Designing a minibinder against a bacterial DUF3108 domain-containing protein

The target is a bacterial DUF3108 domain-containing protein, modelled with this sequence: MKSYIRSLRGVAAVALTAVLAAGAADASAQQARLPFRAGELATYQVKLAGASVGQGTLQVVGLETIRGEQTFHTRMTINGRVTLARVEDVYESWIDTDGLFSRRFHQNLHEVRYRRNRTYDFFPENRTYRRENGSTGTIPTNQPLDDLSFLYYARTLPLEVGAVYTLPRYFKASGNPVVLRVVRRETVSVPAGRFRTIVVQPVIKTDGLFGEGGQAEVFLSDDEHRIPVLIRSRVPIVGSLTMLLRTFRPGT

The starting minibinder is: MDEELIEFIRRVIRETIRPLEKARRRRRSSSGFSDDDDEDIRELERFLQDLREELARVEEEAR

In silico complex, binder last:
Amino acid sequence: MKSYIRSLRGVAAVALTAVLAAGAADASAQQARLPFRAGELATYQVKLAGASVGQGTLQVVGLETIRGEQTFHTRMTINGRVTLARVEDVYESWIDTDGLFSRRFHQNLHEVRYRRNRTYDFFPENRTYRRENGSTGTIPTNQPLDDLSFLYYARTLPLEVGAVYTLPRYFKASGNPVVLRVVRRETVSVPAGRFRTIVVQPVIKTDGLFGEGGQAEVFLSDDEHRIPVLIRSRVPIVGSLTMLLRTFRPGT
Amino acid sequence: MDEELIEFIRRVIRETIRPLEKARRRRRSSSGFSDDDDEDIRELERFLQDLREELARVEEEAR
């Protein structure tokens, strides 16, 4: 009896160790297979309200620790002019590298005389957020996504034409469910060249970047990078937004 | 110049009214509407008021 019990404890300990090691290796391999990495930079020619010329960026600035957890610090910029007015919009998201959910979301928007400067810190374990002014609220999920992080998350999904993802993960309950449709393949020409793309149609029930009515389309390159080659959407005040890829540098 | 600016401001007013009306309808019909969502509506209401005041100033100066 005693020797049998000792053998069982020894086997269980080895098996438990192997399971933990295999789990760690799987997580590491998953991160290495993401279509984006720290240092990724895309630059864009921008059209605002259908006629104006501007520039924009979409980047993975780098890795940053938020409350002890590693994140991709992502940033989107839109700069341009409409008639006599400036547009200067910045979106930032800190995306947990393991779970691919938002830990922080920042908006610094300047459209004509409209100004919005908000920062949301997310506490997924408590299903809460805290804003820059100290106010707090609830979130409907422990894996929140924001306006910018949904773009990066979409790049990680299986992208077969006809697929529909219903995602109750927007950080505001009123914006849910988010519906992402993989609608078609299309070859497009942009300043960066000619790309075979997979077109996705995200809808968040807001008036923000991917808001309302299936108007937004994101053209992702049909390759391992899933580059946002062409983005048709809206900005909050000025309206229509078109981003046409000019340059792309993969991360390292 | 003044006429082009006036028409631009009028266009921005129209483009602000639409999302504001949609947000107000969502407030009346959505169980998930938060205090943060209400602040978004108030921001648009303030902005719309600021645009109307700017339009009045520009129209006065164009005389």

All structures and binding effects described here are computed, not measured.

1. The first variant changes the binder from D to R at position 37 and L to F at position 44. Its predicted affinity, set against the starting design, comes out far behind. Both sites lie in helix 2, where D37 forms a salt bridge with target K172 and a hydrogen bond with S174, while binder L44 only grazes the target. The variant has no reliable pose, but placing arginine beside a lysine plausibly turns attraction into repulsion.

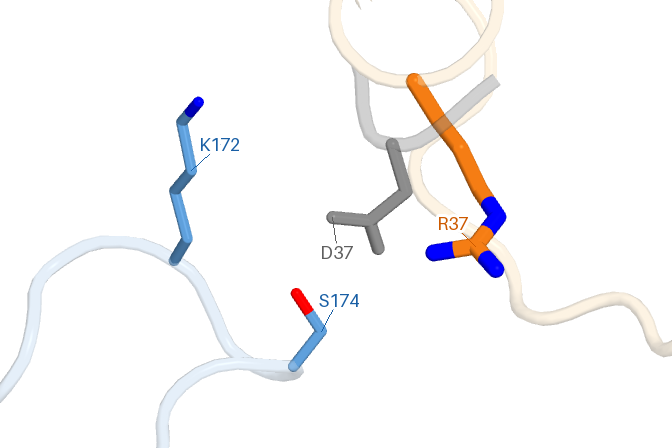
D to R at position 37 beside target K172 and S174, with the old side chain gray, the new one orange and target residues blue. Each close-up shows one of several predicted models, with close polar atoms joined by dashes; only those that persist from model to model count as bonds in the text.

2. Next come R to Q at position 26 and D to W at position 40. In terms of predicted binding, this is a step backward. Binder R26, in helix 1, gives up its salt bridge to target D207. Binder D40 pairs with target R116, R118 and K172, whereas tryptophan rests against Y114 and R116. The new packing apparently cannot repay the lost charge pairs.

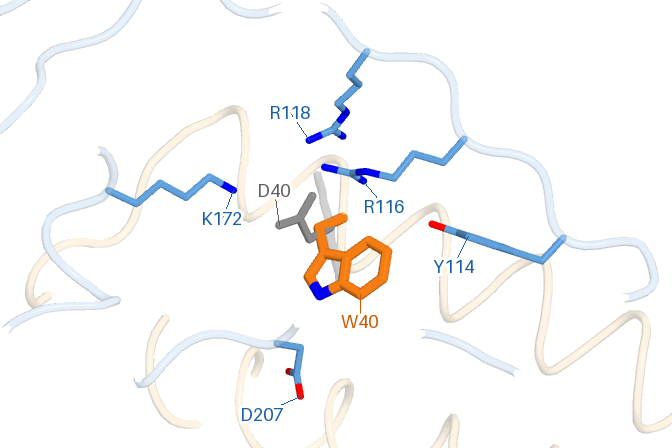
D to W at position 40, with target Y114, R116, R118, K172 and D207.

3. The variant with D to N at position 36 and D to E at position 40 is predicted to be strongly affinity-lowering. Binder D36 normally bridges to target R118, R131 and K172 and hydrogen-bonds to Y120. Asparagine removes that charge, while glutamate lengthens the acid one turn away. No convincing complex emerges, suggesting that this patch is sensitive even to conservative changes, though either substitution could be responsible.

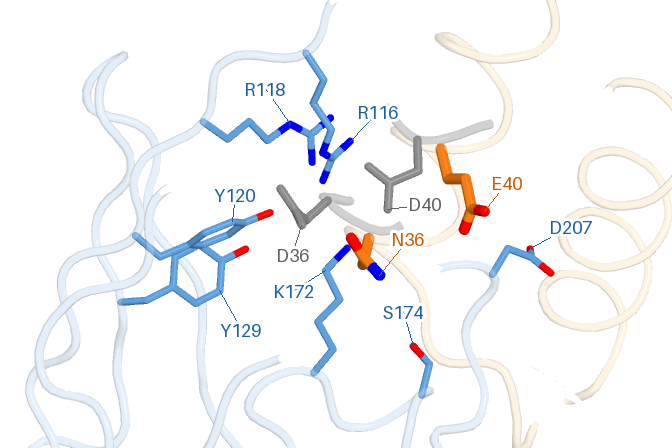
D to N at position 36 and D to E at position 40, overlaid on the earlier pose, with target R116, R118, Y120 and K172.

4. With R to K at position 26 and D to L at position 40, computed affinity comes out behind the running best, still the starting design. Lysine keeps the positive charge but does not hold target D207. Leucine exchanges the aspartate's salt bridges for contact with target Y114. The binder also sits differently, perhaps because those charge pairs help orient it.

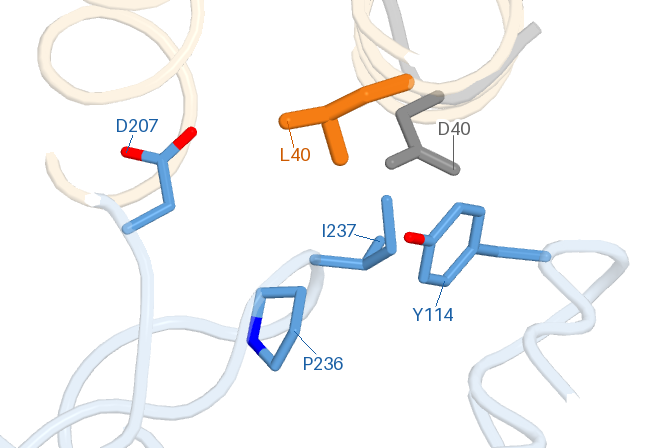
D to L at position 40, with the old binder overlaid on the new pose beside target Y114, D207, P236 and I237.

5. This variant combines I to L at position 9 with D to T at position 40. For modelled binding, it is an improvement, and both substitutions carry forward. Neither residue at position 9 steadily contacts the target. Threonine hydrogen-bonds to target R116 and R118, so a small neutral polar group appears workable here. In the binder's loop, G32 gains a backbone hydrogen bond to target Y129, and F33 settles against target Y120 and Y129. Some contacts disappear, including binder P19 against target D207, and neither substitution can be credited alone.

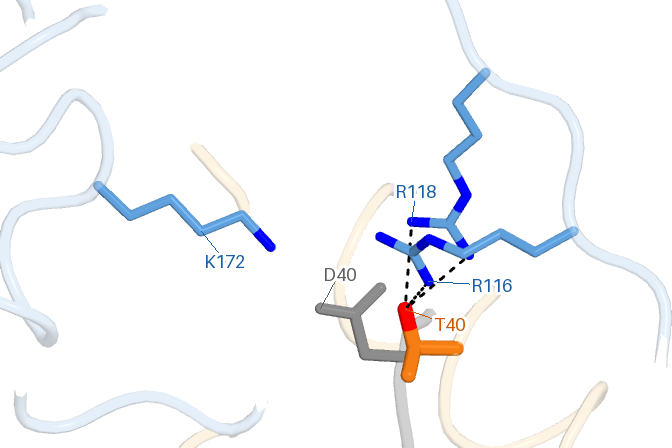
D to T at position 40, with target R116, R118 and K172.

6. R to L at position 11 is predicted to be affinity-preserving. This helix 1 arginine only brushes target A49 and V82, and leucine makes no lasting contact, so there seems little to lose or gain. The running best stays as it is.

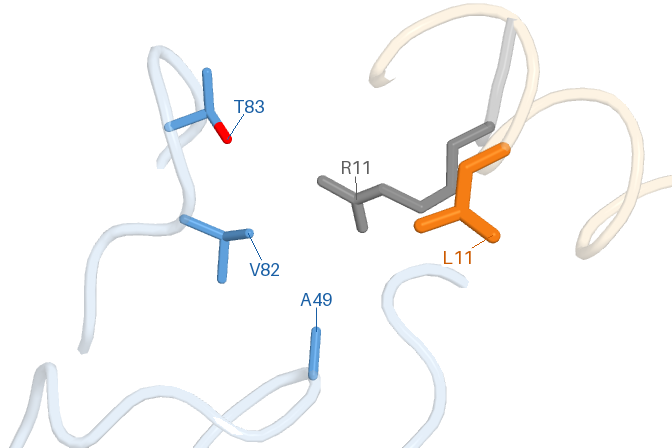
R to L at position 11, with target A49, V82 and T83.

7. The expected affinity of F to E at position 8 comes out even with the running best. The phenylalanine lies against target V82, T83, A85 and V112, while glutamate touches T83 and L84. Binder L9 and V12 also pick up target L84, which may offset the missing ring. The substitution is not kept.

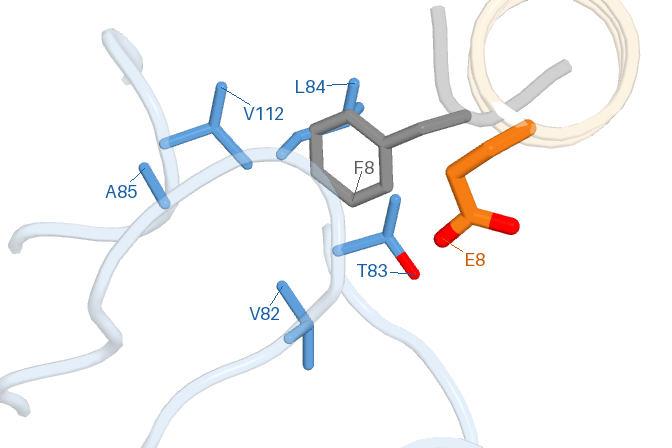
F to E at position 8, with target V82, T83, L84, A85 and V112.

8. Now take R to E at position 11 with D to A at position 36. In terms of predicted binding, this is a long step backward, leaving no dependable pose. Alanine cannot reproduce the aspartate's bonds to target R118, R131, K172 and Y120. Since position 11 tolerates leucine, losing D36 is the likelier cause, although the charge reversal may contribute.

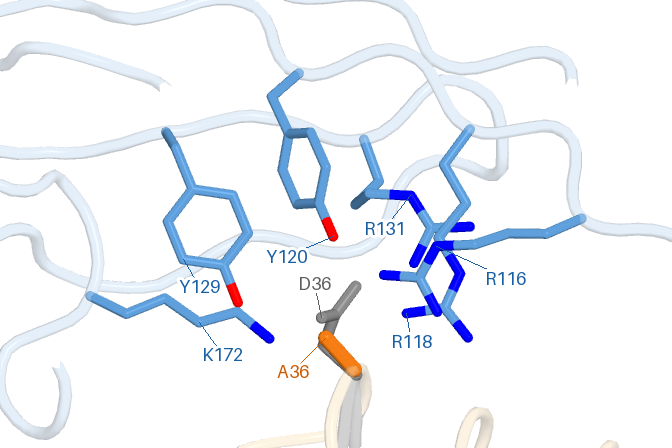
D to A at position 36, overlaid on the earlier pose, with target R118, Y120, R131 and K172.

9. E to P at position 39 with E to K at position 43 is computed to lower affinity sharply. In the running best, E39 pairs with target R131, and E43 with target R116 and R118. The variant cannot be placed with confidence. Proline may distort helix 2, and lysine would face arginines, so either could do the damage.

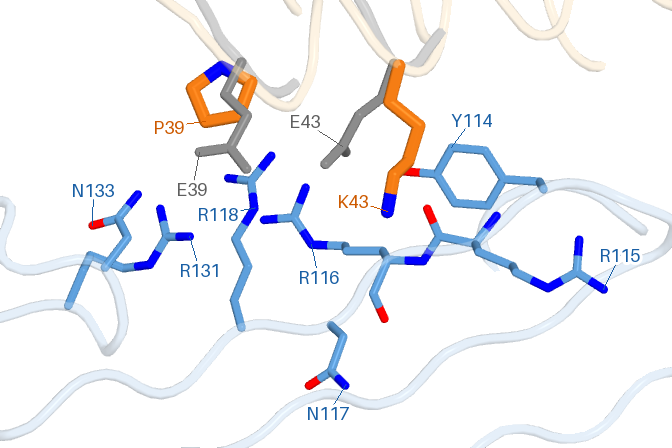
E to P at position 39 and E to K at position 43, overlaid on the earlier pose, with target Y114, R116, R118 and R131.

10. With R to E at position 26 and D to I at position 36, predicted affinity falls far behind the running best. Binder R26 normally pairs with target D207 and contacts K205 and T206, and glutamate would presumably repel that aspartate. Isoleucine offers no charge to the basic residues around position 36. With no trustworthy pose, both explanations remain inferences.

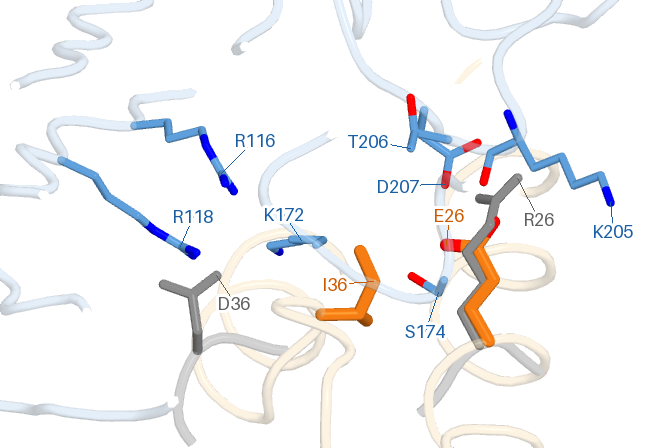
R to E at position 26 and D to I at position 36, overlaid on the earlier pose, with target R118, K172, K205, T206 and D207.

11. This variant carries R to D at position 11, E to V at position 15, K to Q at position 22 and F to L at position 33. For modelled binding, it is a large step backward. Binder E15 and K22 lose their salt bridges to target R234 and E212, respectively. The loop's F33 nestles among target Y120, Y129, I139, F171 and K172, but leucine holds none of them, and binder G32 lets go of target Y129. Losing this aromatic anchor probably matters, though its share is not isolated.

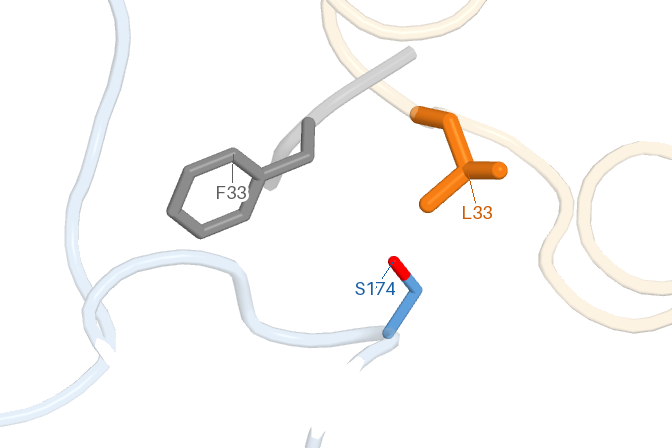
F to L at position 33, with the old binder overlaid on the new pose beside target S174.

12. D to A at position 37 is predicted to be strongly affinity-lowering. It removes the salt bridge to target K172, and no well-defined complex remains. Because the substitution comes alone and adds no positive charge, it suggests that losing D37 could by itself explain variant 1.

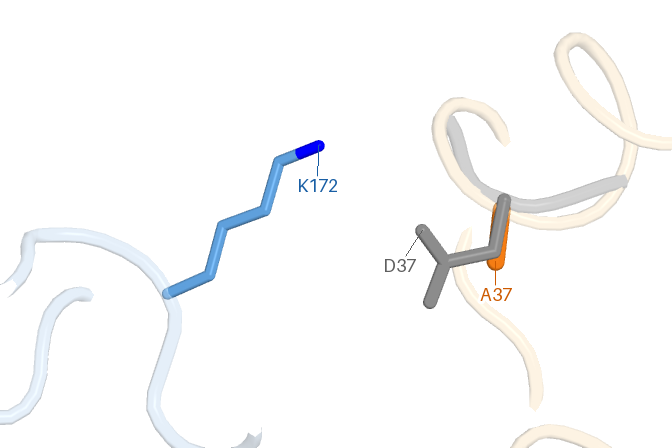
D to A at position 37, with target K172.

13. The computed affinity of P to M at position 19 comes out ahead of the running best. Proline barely reaches target D207 and P236, while methionine packs against both and against I237. Its longer, flexible side chain likely fills space along these target loops, and removing proline may also steady helix 1. M19 carries forward.

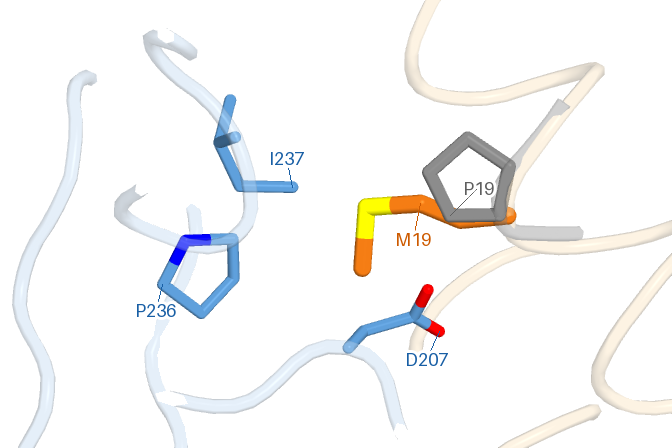
P to M at position 19, with target D207, P236 and I237.

14. In terms of predicted binding, E to W at position 39 is a step backward. Glutamate forms salt bridges with target R118 and R131, whereas tryptophan merely skims them and N133. Binder D36 gains some packing on target R131, but bulk appears a poor substitute for charge here.

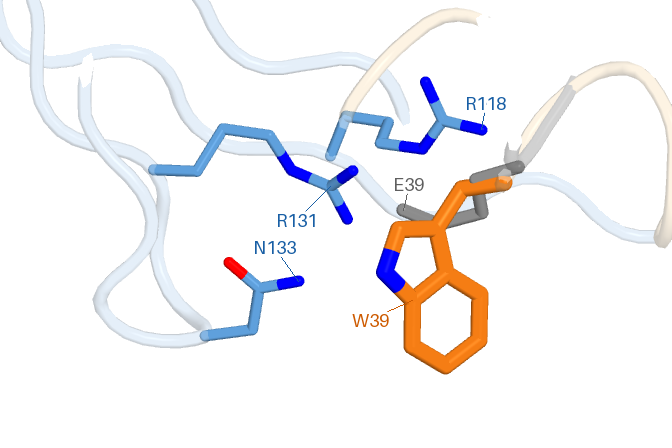
E to W at position 39, with target R118, R131 and N133.

15. K to R at position 22 is modelled as affinity-preserving. Both side chains form a salt bridge from helix 1 to target D207, so either positive group seems adequate. Binder F47 loses touch with target V112 at no evident cost. The running best keeps its lysine.

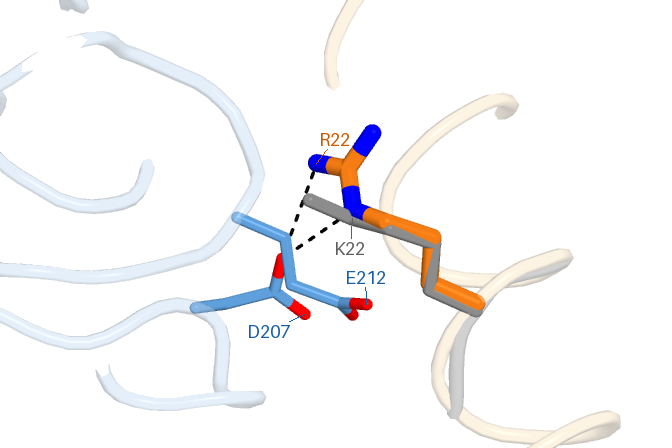
K to R at position 22, with target D207 and E212.

16. With L to M at position 5 and M to P at position 19, expected affinity comes out behind. Binder M5 gains packing against target L84, but the restored proline loses target P236 and I237 and scarcely meets D207. This agrees with variant 13, where methionine's advantage at position 19 appears in isolation.

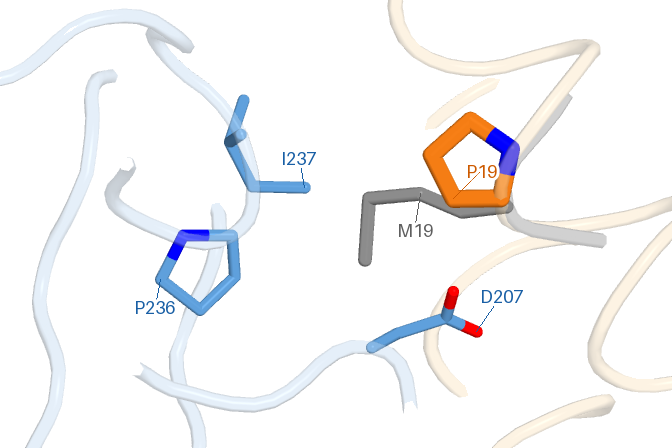
M to P at position 19, with target D207, P236 and I237.

17. This variant brings L to E at position 5, E to R at position 15, F to H at position 47 and E to M at position 54. In terms of predicted binding, it is an improvement, and all four carry forward. Binder R15 gives up a salt bridge and sits near the like-charged target R234, yet hydrogen-bonds to the backbone of target P236 and I237. Binder H47 retains much of the old ring's packing and adds hydrogen bonds to the backbone of target R113 and Y114. Binder E5 and M54 reach target L84 and V112, respectively. The backbone bonds and added packing plausibly outweigh the repulsion, but the gain belongs to the set.

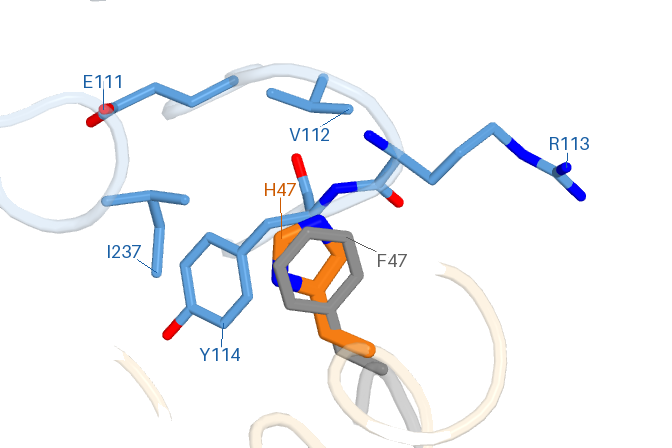
F to H at position 47, with target E111, V112, R113, Y114 and I237.

18. The variant with F to L at position 8, T to W at position 40, E to H at position 43 and M to Y at position 54 is predicted to lower affinity greatly. The binder shifts, and its L8 and Y54 make no stable contact. Binder W40 and H43 lie against target Y114 and I237, abandoning the bonds those positions made to R116 and R118. New salt bridges elsewhere apparently fail to make up for the lost polar network and helix 1 packing.

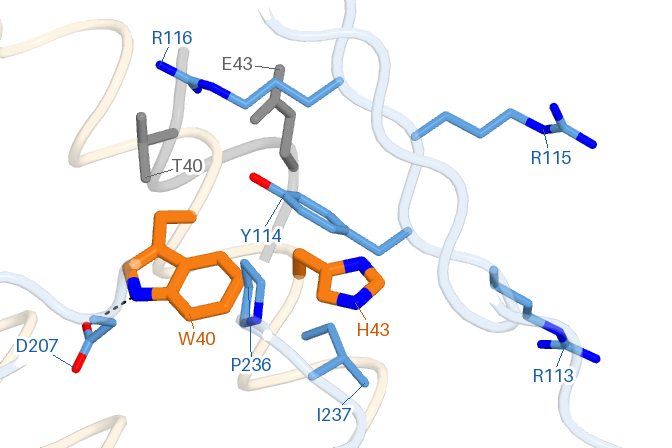
T to W at position 40 and E to H at position 43, with target Y114, R116, D207, P236 and I237.

The best design overall is variant 17, which also inherits L9, T40 and M19. It has a confidently modelled interface and is predicted to bind far better than the start. Its sequence is: MDEEEIEFLRRVIRRTIRMLEKARRRRRSSSGFSDDDDETIRELERHLQDLREMLARVEEEAR

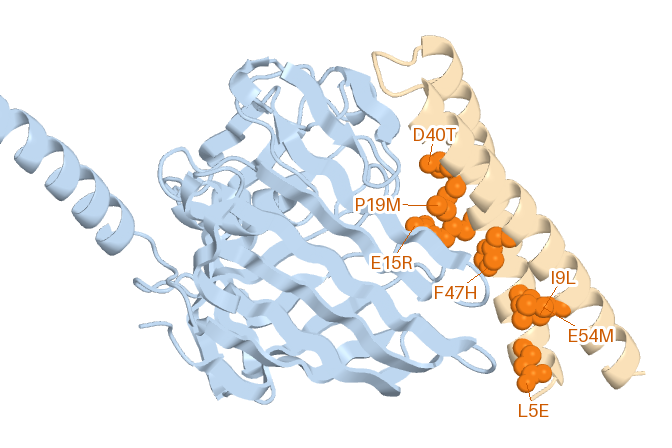
The whole final complex, with the target pale blue, the binder pale orange and side chains that differ from the start as orange spheres.

The predictions favor, above all, an acidic face on helix 2 opposite target R116, R118, R131 and K172. Binder D36, D37, E39 and E43 supply it. Single substitutions support D37 and E39, while the case for D36 and E43 rests on combined changes. Within this face, position 40 appears to suit a small polar residue such as threonine, since every variant with a larger side chain there fares worse, albeit alongside other substitutions.

Around that charged core, the models favor an aromatic ring at binder position 33 against target Y120 and Y129, methionine at 19 against target P236 and I237, and positive side chains near target D207, with lysine or arginine at 22 and arginine at 26. Binder R15 and H47, which hydrogen-bond to the target backbone, are favored as a group with E5 and M54. Positions 8 and 11 each tolerate a very different side chain.

The changes to avoid, on these predictions, are neutralizing or reversing the acids at 36, 37, 39 and 43, putting proline in the contacting stretches of either helix, and replacing polar partners of the target's arginines with bulky hydrophobic residues.